# A nanobody against the UPF0122 protein DBX62_10290

The target was the UPF0122 protein DBX62_10290 from Clostridia.

Target sequence: MDKRLRLGLLLDWYGALLTDRQRATLEQSLNEDCSLAEIAEREGVSRQAVRDAILRGEDQLEQYEAKLGFLARDMALIASINEMRKNSADEDMQKGLDALIERIEGNNGI

Starting nanobody, numbered sequentially along the chain: QVKLEESGGGLVQAGGSLRLSCAASERSLSDYLAAWFRQAPGAEREFVAVIPWSDDPTYYADSVKGRFTISRDNAKVTVYLQMNNLKREDTAVYFCAVVDASGGKIFGRRSSYWGQGTQVTVSS

In silico complex, binder last:
């Protein structure tokens, strides 16, 4: 999995366990595609301070995942369901598996 | 929406102990991580401890490891923080939080709910 995508998913999962400042900095970097300079200007700090905060925040997210493992749990479930869907020729089974994947991926359709 | 109410804070001498409680308005916290945070005057809120809803391991900030124990009583829908060997640097407002940990959600931010906090003051 792409590292940037992985960190974005970890931020979604564990962002509530970060400080508001750490979370905001990481969201600007990972989700809003802001440069270090743009973040530094918004936060009133140096570019180096932003870089350090991002690295510490990313390390903290990985430490939470290393201990709790919830992203890995959900990814393993998705992989198993996708394998079953790929091997099925039954259209009704495929629809059922697609619906299950949508639920697991947090689709807010309802 | 989960309403949380902390209690058990107060004034304690260095080296002493306190037990914080966090009662939830829900019938169950089985799909939630429970966590404690604290905020000292002039500081940002910091993580203290987290306990999953299952038998999975707990996790602690390095500054409290070995001294604090997080636990939960599912029948009372309550989360606890046992704080031993308290130090002056533990002085803070302590907040209880729960984070949606339900499976089958991989994208999007997890919902969290916070209590109003309880003051812990450690004197020498």
């Amino acid at each position: 999995m792409d590292k940037r995508l992985r960190l974005g998913l970890l931020l979604d999962w564990y962002g509530a366990l970060l400080t508001d400042r750490q979370r905001a900095t990481l969201e600007q970097s990972l989700n809003e595609d802001c440069s270090l300079a743009e973040i530094a200007e918004r936060e009133g700090v140096s570019r180096q301070a932003v870089r350090d905060a991002i690295l510490r925040g990313e390390d903290q997210l990985e430490q939470y995942e290393a201990k709790l493992g919830f992203l890995a749990r959900d990814m393993a479930l998705i992989a198993s369901i996708n394998e079953m869907r790929k091997n099925s020729a039954d259209e009704d089974m495929q629809k059922g598996l697609d619906a299950l994947i949508e639920r697991i991926e947090g689709n807010n359709g309802i | 929406q989960v309403k949380l109410e902390e209690s058990g804070g107060g004034l304690v001498q260095a080296g002493g102990s306190l037990r914080l409680s966090c009662a939830a308005s829900e019938r169950s916290l089985s799909d939630y991580l429970a966590a404690w945070f604290r905020q000292a005057p002039g500081a940002e809120r910091e993580f203290v401890a987290v306990i999953p809803w299952s038998d999975d391991p707990t996790y602690y900030a390095d500054s409290v490891k070995g001294r604090f124990t997080i636990s939960r009583d599912n029948a009372k829908v309550t989360v606890y923080l046992q704080m031993n060997n308290l130090k002056r640097e533990d002085t803070a407002v302590y907040f209880c939080a729960v984070v949606d940990a339900s499976g089958g959600k991989i994208f999007g931010r997890r919902s969290s709910y916070w209590g109003q906090g309880t003051q812990v003051t450690v004197s020498s």

All structures and binding effects described here were computed, and none is an experimental finding.

## The CDR3 loop

The first candidate, A101->R in the binder's CDR3, seemed to diminish predicted affinity. The alanine had rested against target W13 and hydrogen-bonded through its backbone to target R73. A long cation may have been hard to fit there, although the candidate could not be placed reliably on the target.

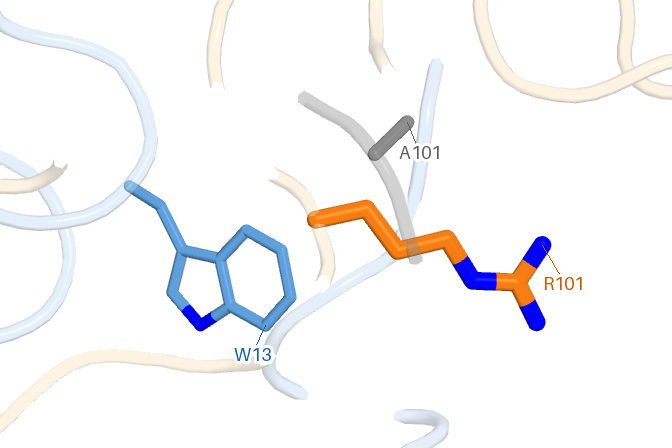
A101->R beside target W13, with the old side chain gray, the new one orange and target residues blue. Only one of the repeated predictions is pictured each time, with dashes for its possible hydrogen bonds; the text counts only contacts that most of the models share.

Modelling of R109->Q placed it below the starting design. The arginine had formed a salt bridge with target E27 while lying near the like-charged target R23. The candidate's pose was uncertain, but the result suggested that the bridge outweighed the repulsion.

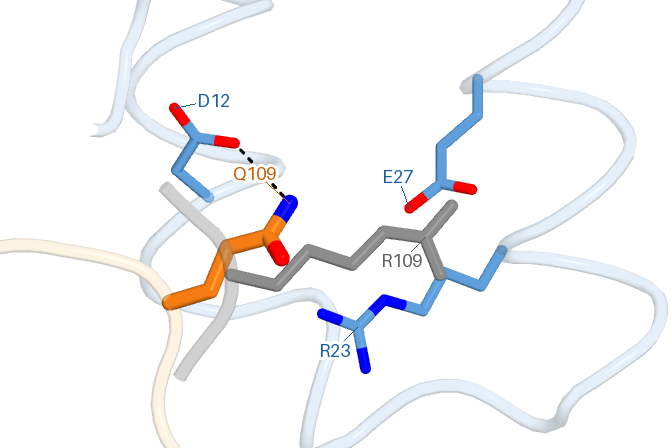
R109->Q with target D12, R23 and E27.

Next came S112->D, which tended to worsen predicted binding. The serine had only grazed target A16, and no dependable pose emerged for the aspartate, so the contacts left the decline unexplained.

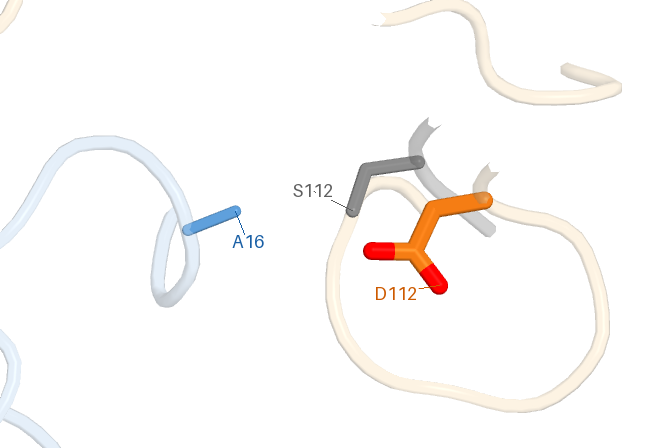
S112->D beside target A16.

With K105->Y, binding was expected to decrease relative to the starting design. The lysine had lightly brushed target W13, D74 and I104. Losing a positive charge near D74 may have mattered, but the tyrosine could not be located with confidence.

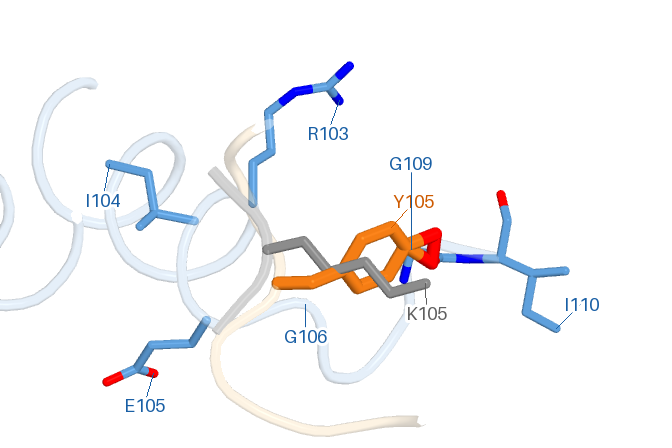
K105->Y with target residues including R103, I104 and E105.

If tested, R110->H was predicted to come out behind the starting design. The arginine had lain against target W13, paired with target D74 and shared a backbone hydrogen bond with target D12. Histidine, shorter and mostly neutral, probably could not keep the salt bridge, though its placement was unresolved.

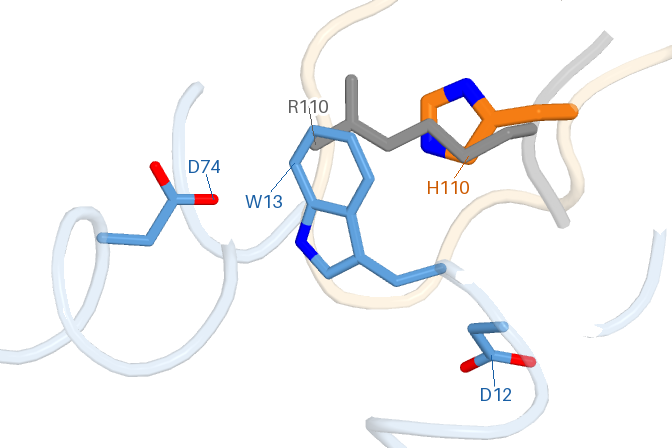
R110->H with target D12, W13 and D74.

## The CDR2 edge and the middle of CDR3

In CDR2, P57->V seemed to enhance predicted affinity and was carried forward. The proline had scarcely reached target L68, whereas the valine settled against target K67. Its branched hydrocarbon plausibly suited the aliphatic stem of that lysine.

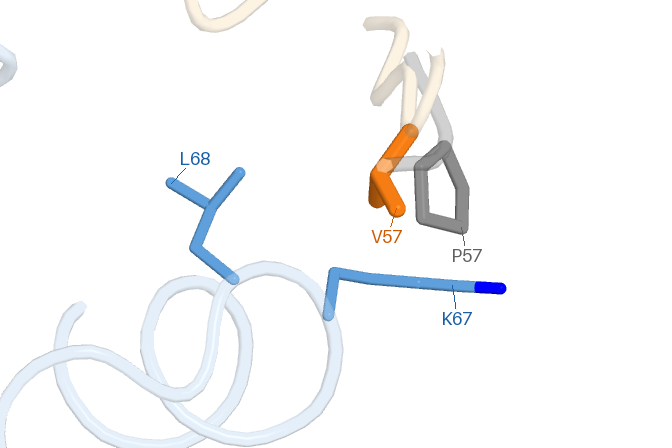
P57->V with target K67 and L68.

The prediction for R109->Y placed it far below the best design so far. No trustworthy pose was obtained. Like glutamine, tyrosine lacks the charge needed for the salt bridge to target E27, and its rigid ring may have been a further burden.

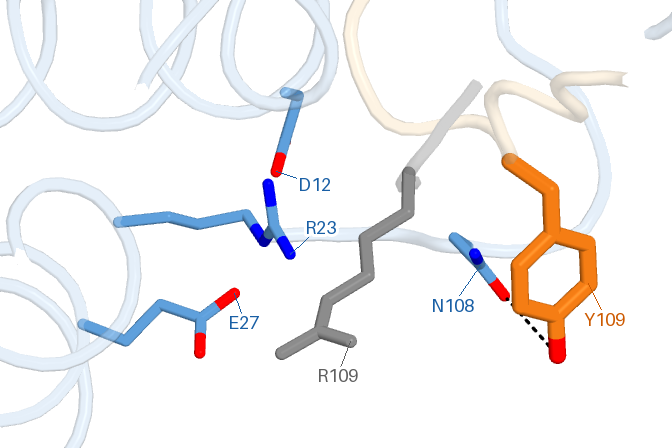
R109->Y with target D12, R23, E27 and N108.

Then came I106->L, which tended to improve modelled binding and was kept alongside V57. The isoleucine had contacted target L9, I78 and I104; the leucine held these and also reached target M75. Moving the branch point farther from the backbone apparently fitted the same volume better into this hydrophobic patch.

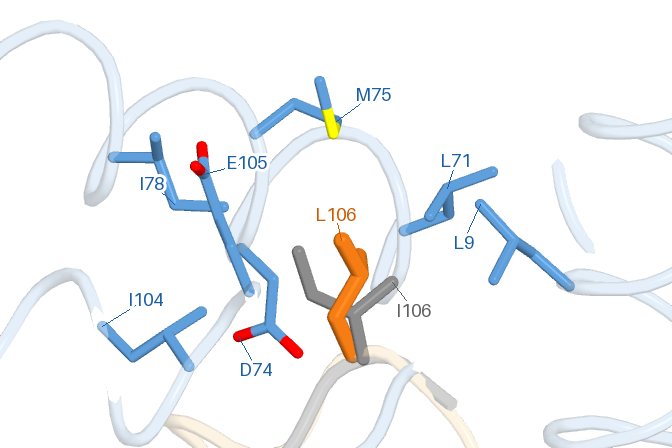
I106->L among target residues including L9, M75, I78 and I104.

Once V57->G was introduced, binding was expected to weaken. The valine's packing against target K67 gave way to glancing contact with K67 and L68, consistent with a need for a side chain here. Elsewhere, binder E44 lost its hydrogen bond to the backbone of target R21, and binder L106 parted from target I78 and I104.

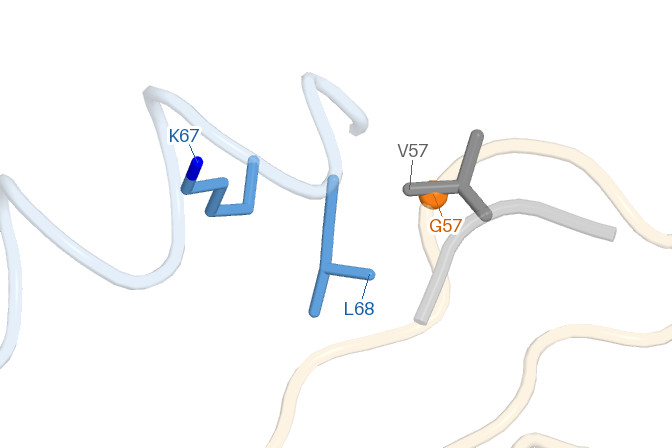
V57->G with target K67 and L68.

K105->N was predicted to finish far behind the best design so far. The lysine had only skimmed target W13 and D74. The asparagine made a backbone hydrogen bond with target I104, and binder F107 gained one with target E105. However, binder L106 lost target I78 and I104, and binder G108 lost its bond to target D12. The new backbone pairing may have drawn the loop away from more valuable contacts.

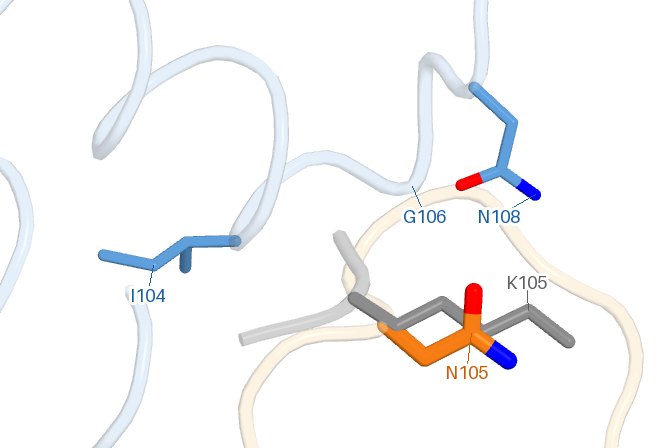
K105->N with target I104, G106 and N108.

S102->D seemed to diminish predicted affinity sharply. The serine had made faint contact with target W13, and the aspartate found no steady partner. Binder A101 came away from W13, while binder E44 and Y59 lost hydrogen bonds to target R21 and Q60, respectively. An unpaired charge may have unsettled the loop and shifted the whole binder.

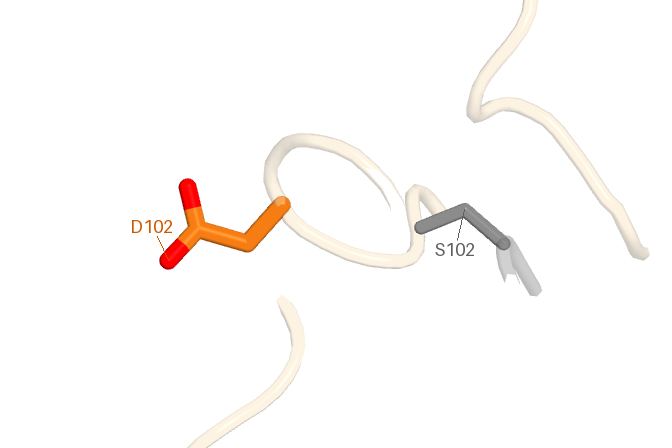
S102->D, with the old binder laid onto the new pose and no target residue near enough to draw.

Modelling of T58->N ranked it below the best design so far. Both residues merely grazed target K67. Binder R45 gained a salt bridge with target D20, but binder Y59 lost its hydrogen bond to target Q60, and binder R110 came near the like-charged target R73. The cost was therefore probably indirect.

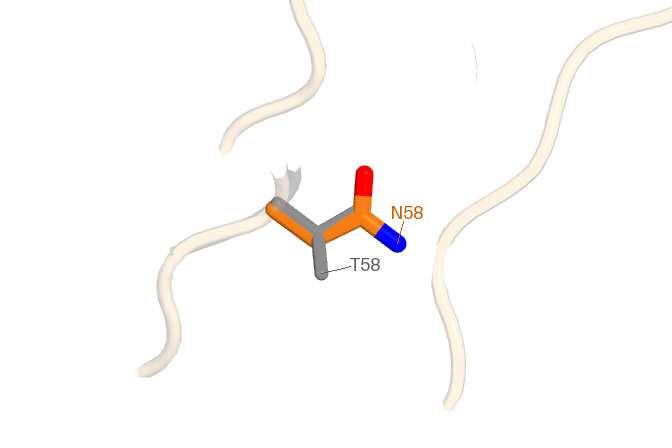
T58->N, with no target residue near enough to draw.

## The hydrophobic patches and the surroundings of target W13

The next substitution, L106->V, tended to worsen computed binding. Where leucine had engaged target L9, M75, I78 and I104, valine kept only I104. It was presumably too short to span the patch.

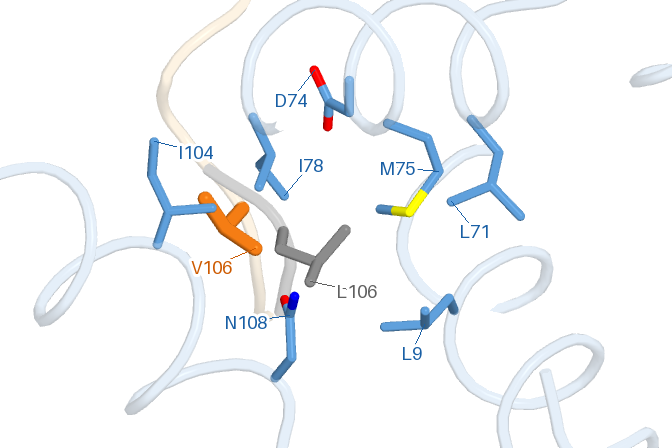
L106->V among target residues including L9, M75, I78 and I104.

With A35->I in CDR1, binding was expected to fall relative to the best design so far. Isoleucine turned a marginal contact with target L17 into real packing, while binder R45 gained a salt bridge to target D20 and binder R109 leaned on target R23. Binder L106, however, lost target I78. The added bulk may have shifted the fit, but the contacts did not clearly explain the result.

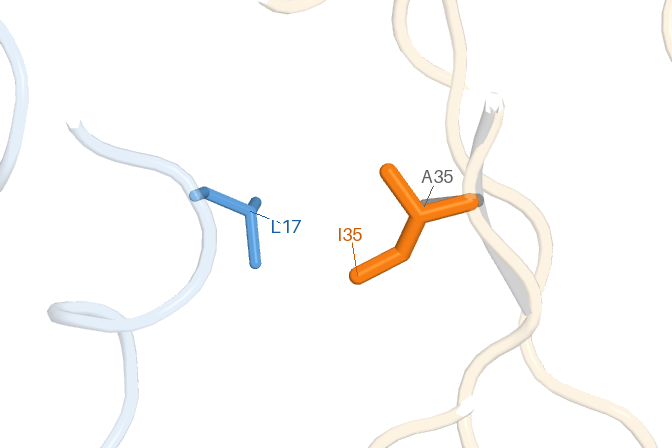
A35->I beside target L17.

R110->H, tried again with V57 and L106 in place, was predicted to come out far behind. The arginine had shown its backbone bond to target D12 and its packing against target W13, though here no salt bridge. Histidine again gave no reliable pose, hinting that arginine's shape mattered as well as its charge.

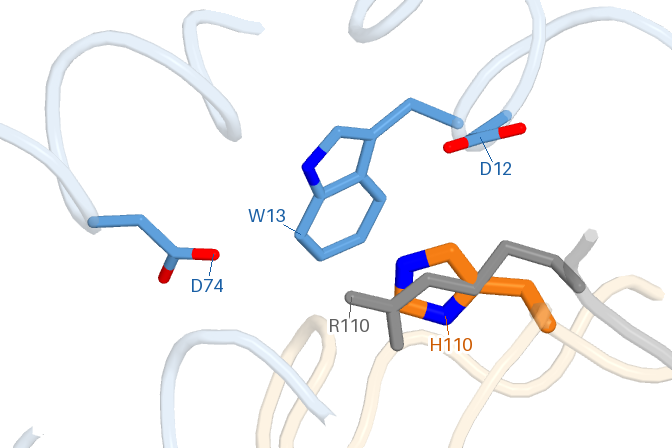
R110->H in the later design, with target D12, W13 and D74.

In CDR1, L33->M seemed to raise predicted affinity and joined V57 and L106 in the best design so far. The leucine had packed against target F70 alone, whereas the methionine also reached target Y14 and L17. Its longer, unbranched chain probably adapted better to this aromatic and aliphatic surface.

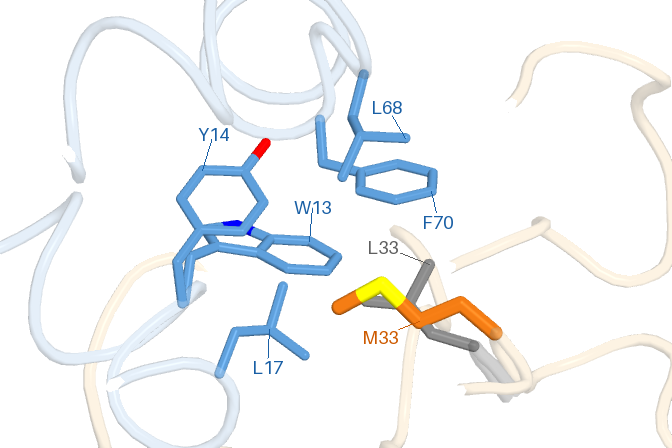
L33->M among target W13, Y14, L17, L68 and F70.

Modelling of A101->R in this background placed it far below the best design so far. The arginine kept contact with target W13 and gained a salt bridge to target D74. It gave up alanine's packing against target F70 and backbone bond to target R73, and brought its own charge close to R73. Binder G104 also lost its backbone bond to D74. The new ion pair apparently could not repay the loss of a close fit.

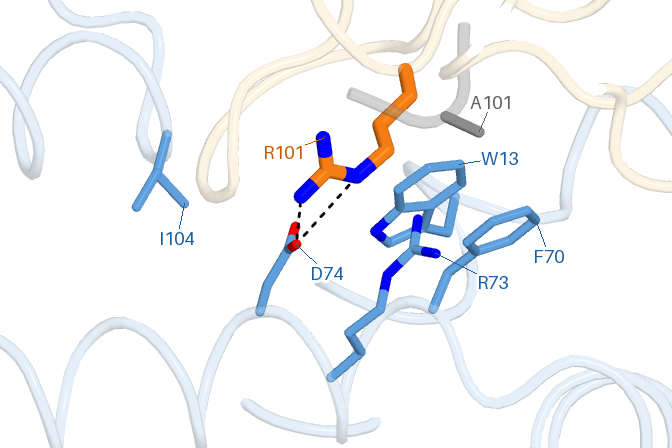
A101->R with target W13, F70, R73, D74 and I104, the old binder laid onto the new pose.

Then came R110->S, which tended to worsen predicted binding greatly. The arginine had engaged target D12 through its backbone, W13 by packing and D74 by charge. The candidate's pose was uncertain, but serine was probably too small to replace the packing and had no charge to offer.

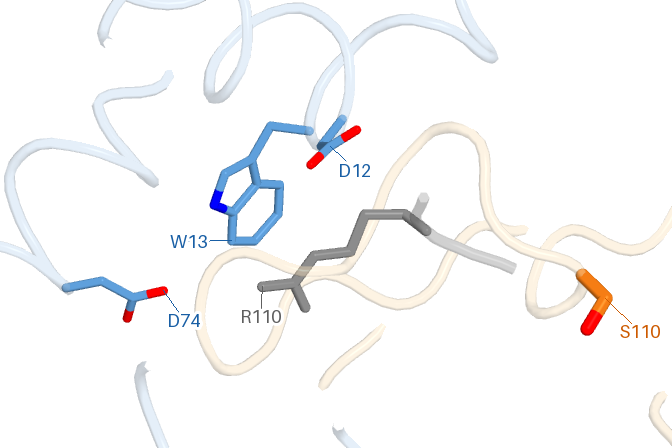
R110->S laid onto the earlier design's pose, with target D12, W13 and D74.

## The interface as a whole

The best design overall combined L33->M, P57->V and I106->L. It was predicted to bind far better than the starting design, with moderate confidence in the modelled interface.

Final sequence: QVKLEESGGGLVQAGGSLRLSCAASERSLSDYMAAWFRQAPGAEREFVAVIPWSDDVTYYADSVKGRFTISRDNAKVTVYLQMNNLKREDTAVYFCAVVDASGGKLFGRRSSYWGQGTQVTVSS

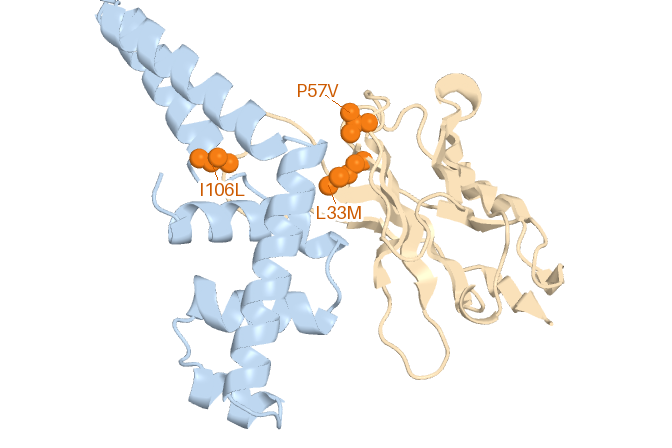
The final complex, with the target pale blue, the binder pale orange and the side chains that differ from the start as orange spheres.

The predictions favored hydrophobic side chains of suitable reach: leucine at binder position 106 for target L9, M75, I78 and I104, methionine at 33 for target Y14, L17 and F70, and valine at 57 for target K67. They also favored a small alanine at 101 against target W13, and arginines at 109 and 110 facing target E27 and D74. Binder F37, F47, Y59 and F107 supplied aromatic packing, and binder E44 and R45 polar contacts, though none of these was varied.

The predictions disfavored shortening binder residues 57 or 106, enlarging 35 or 101, placing aspartate at 102 or 112, and replacing R109 or R110. Even the binder's lightly engaged T58 and K105 fared better unchanged. In these models, added contacts helped when they extended the existing hydrophobic fit, and did not when they came at its expense.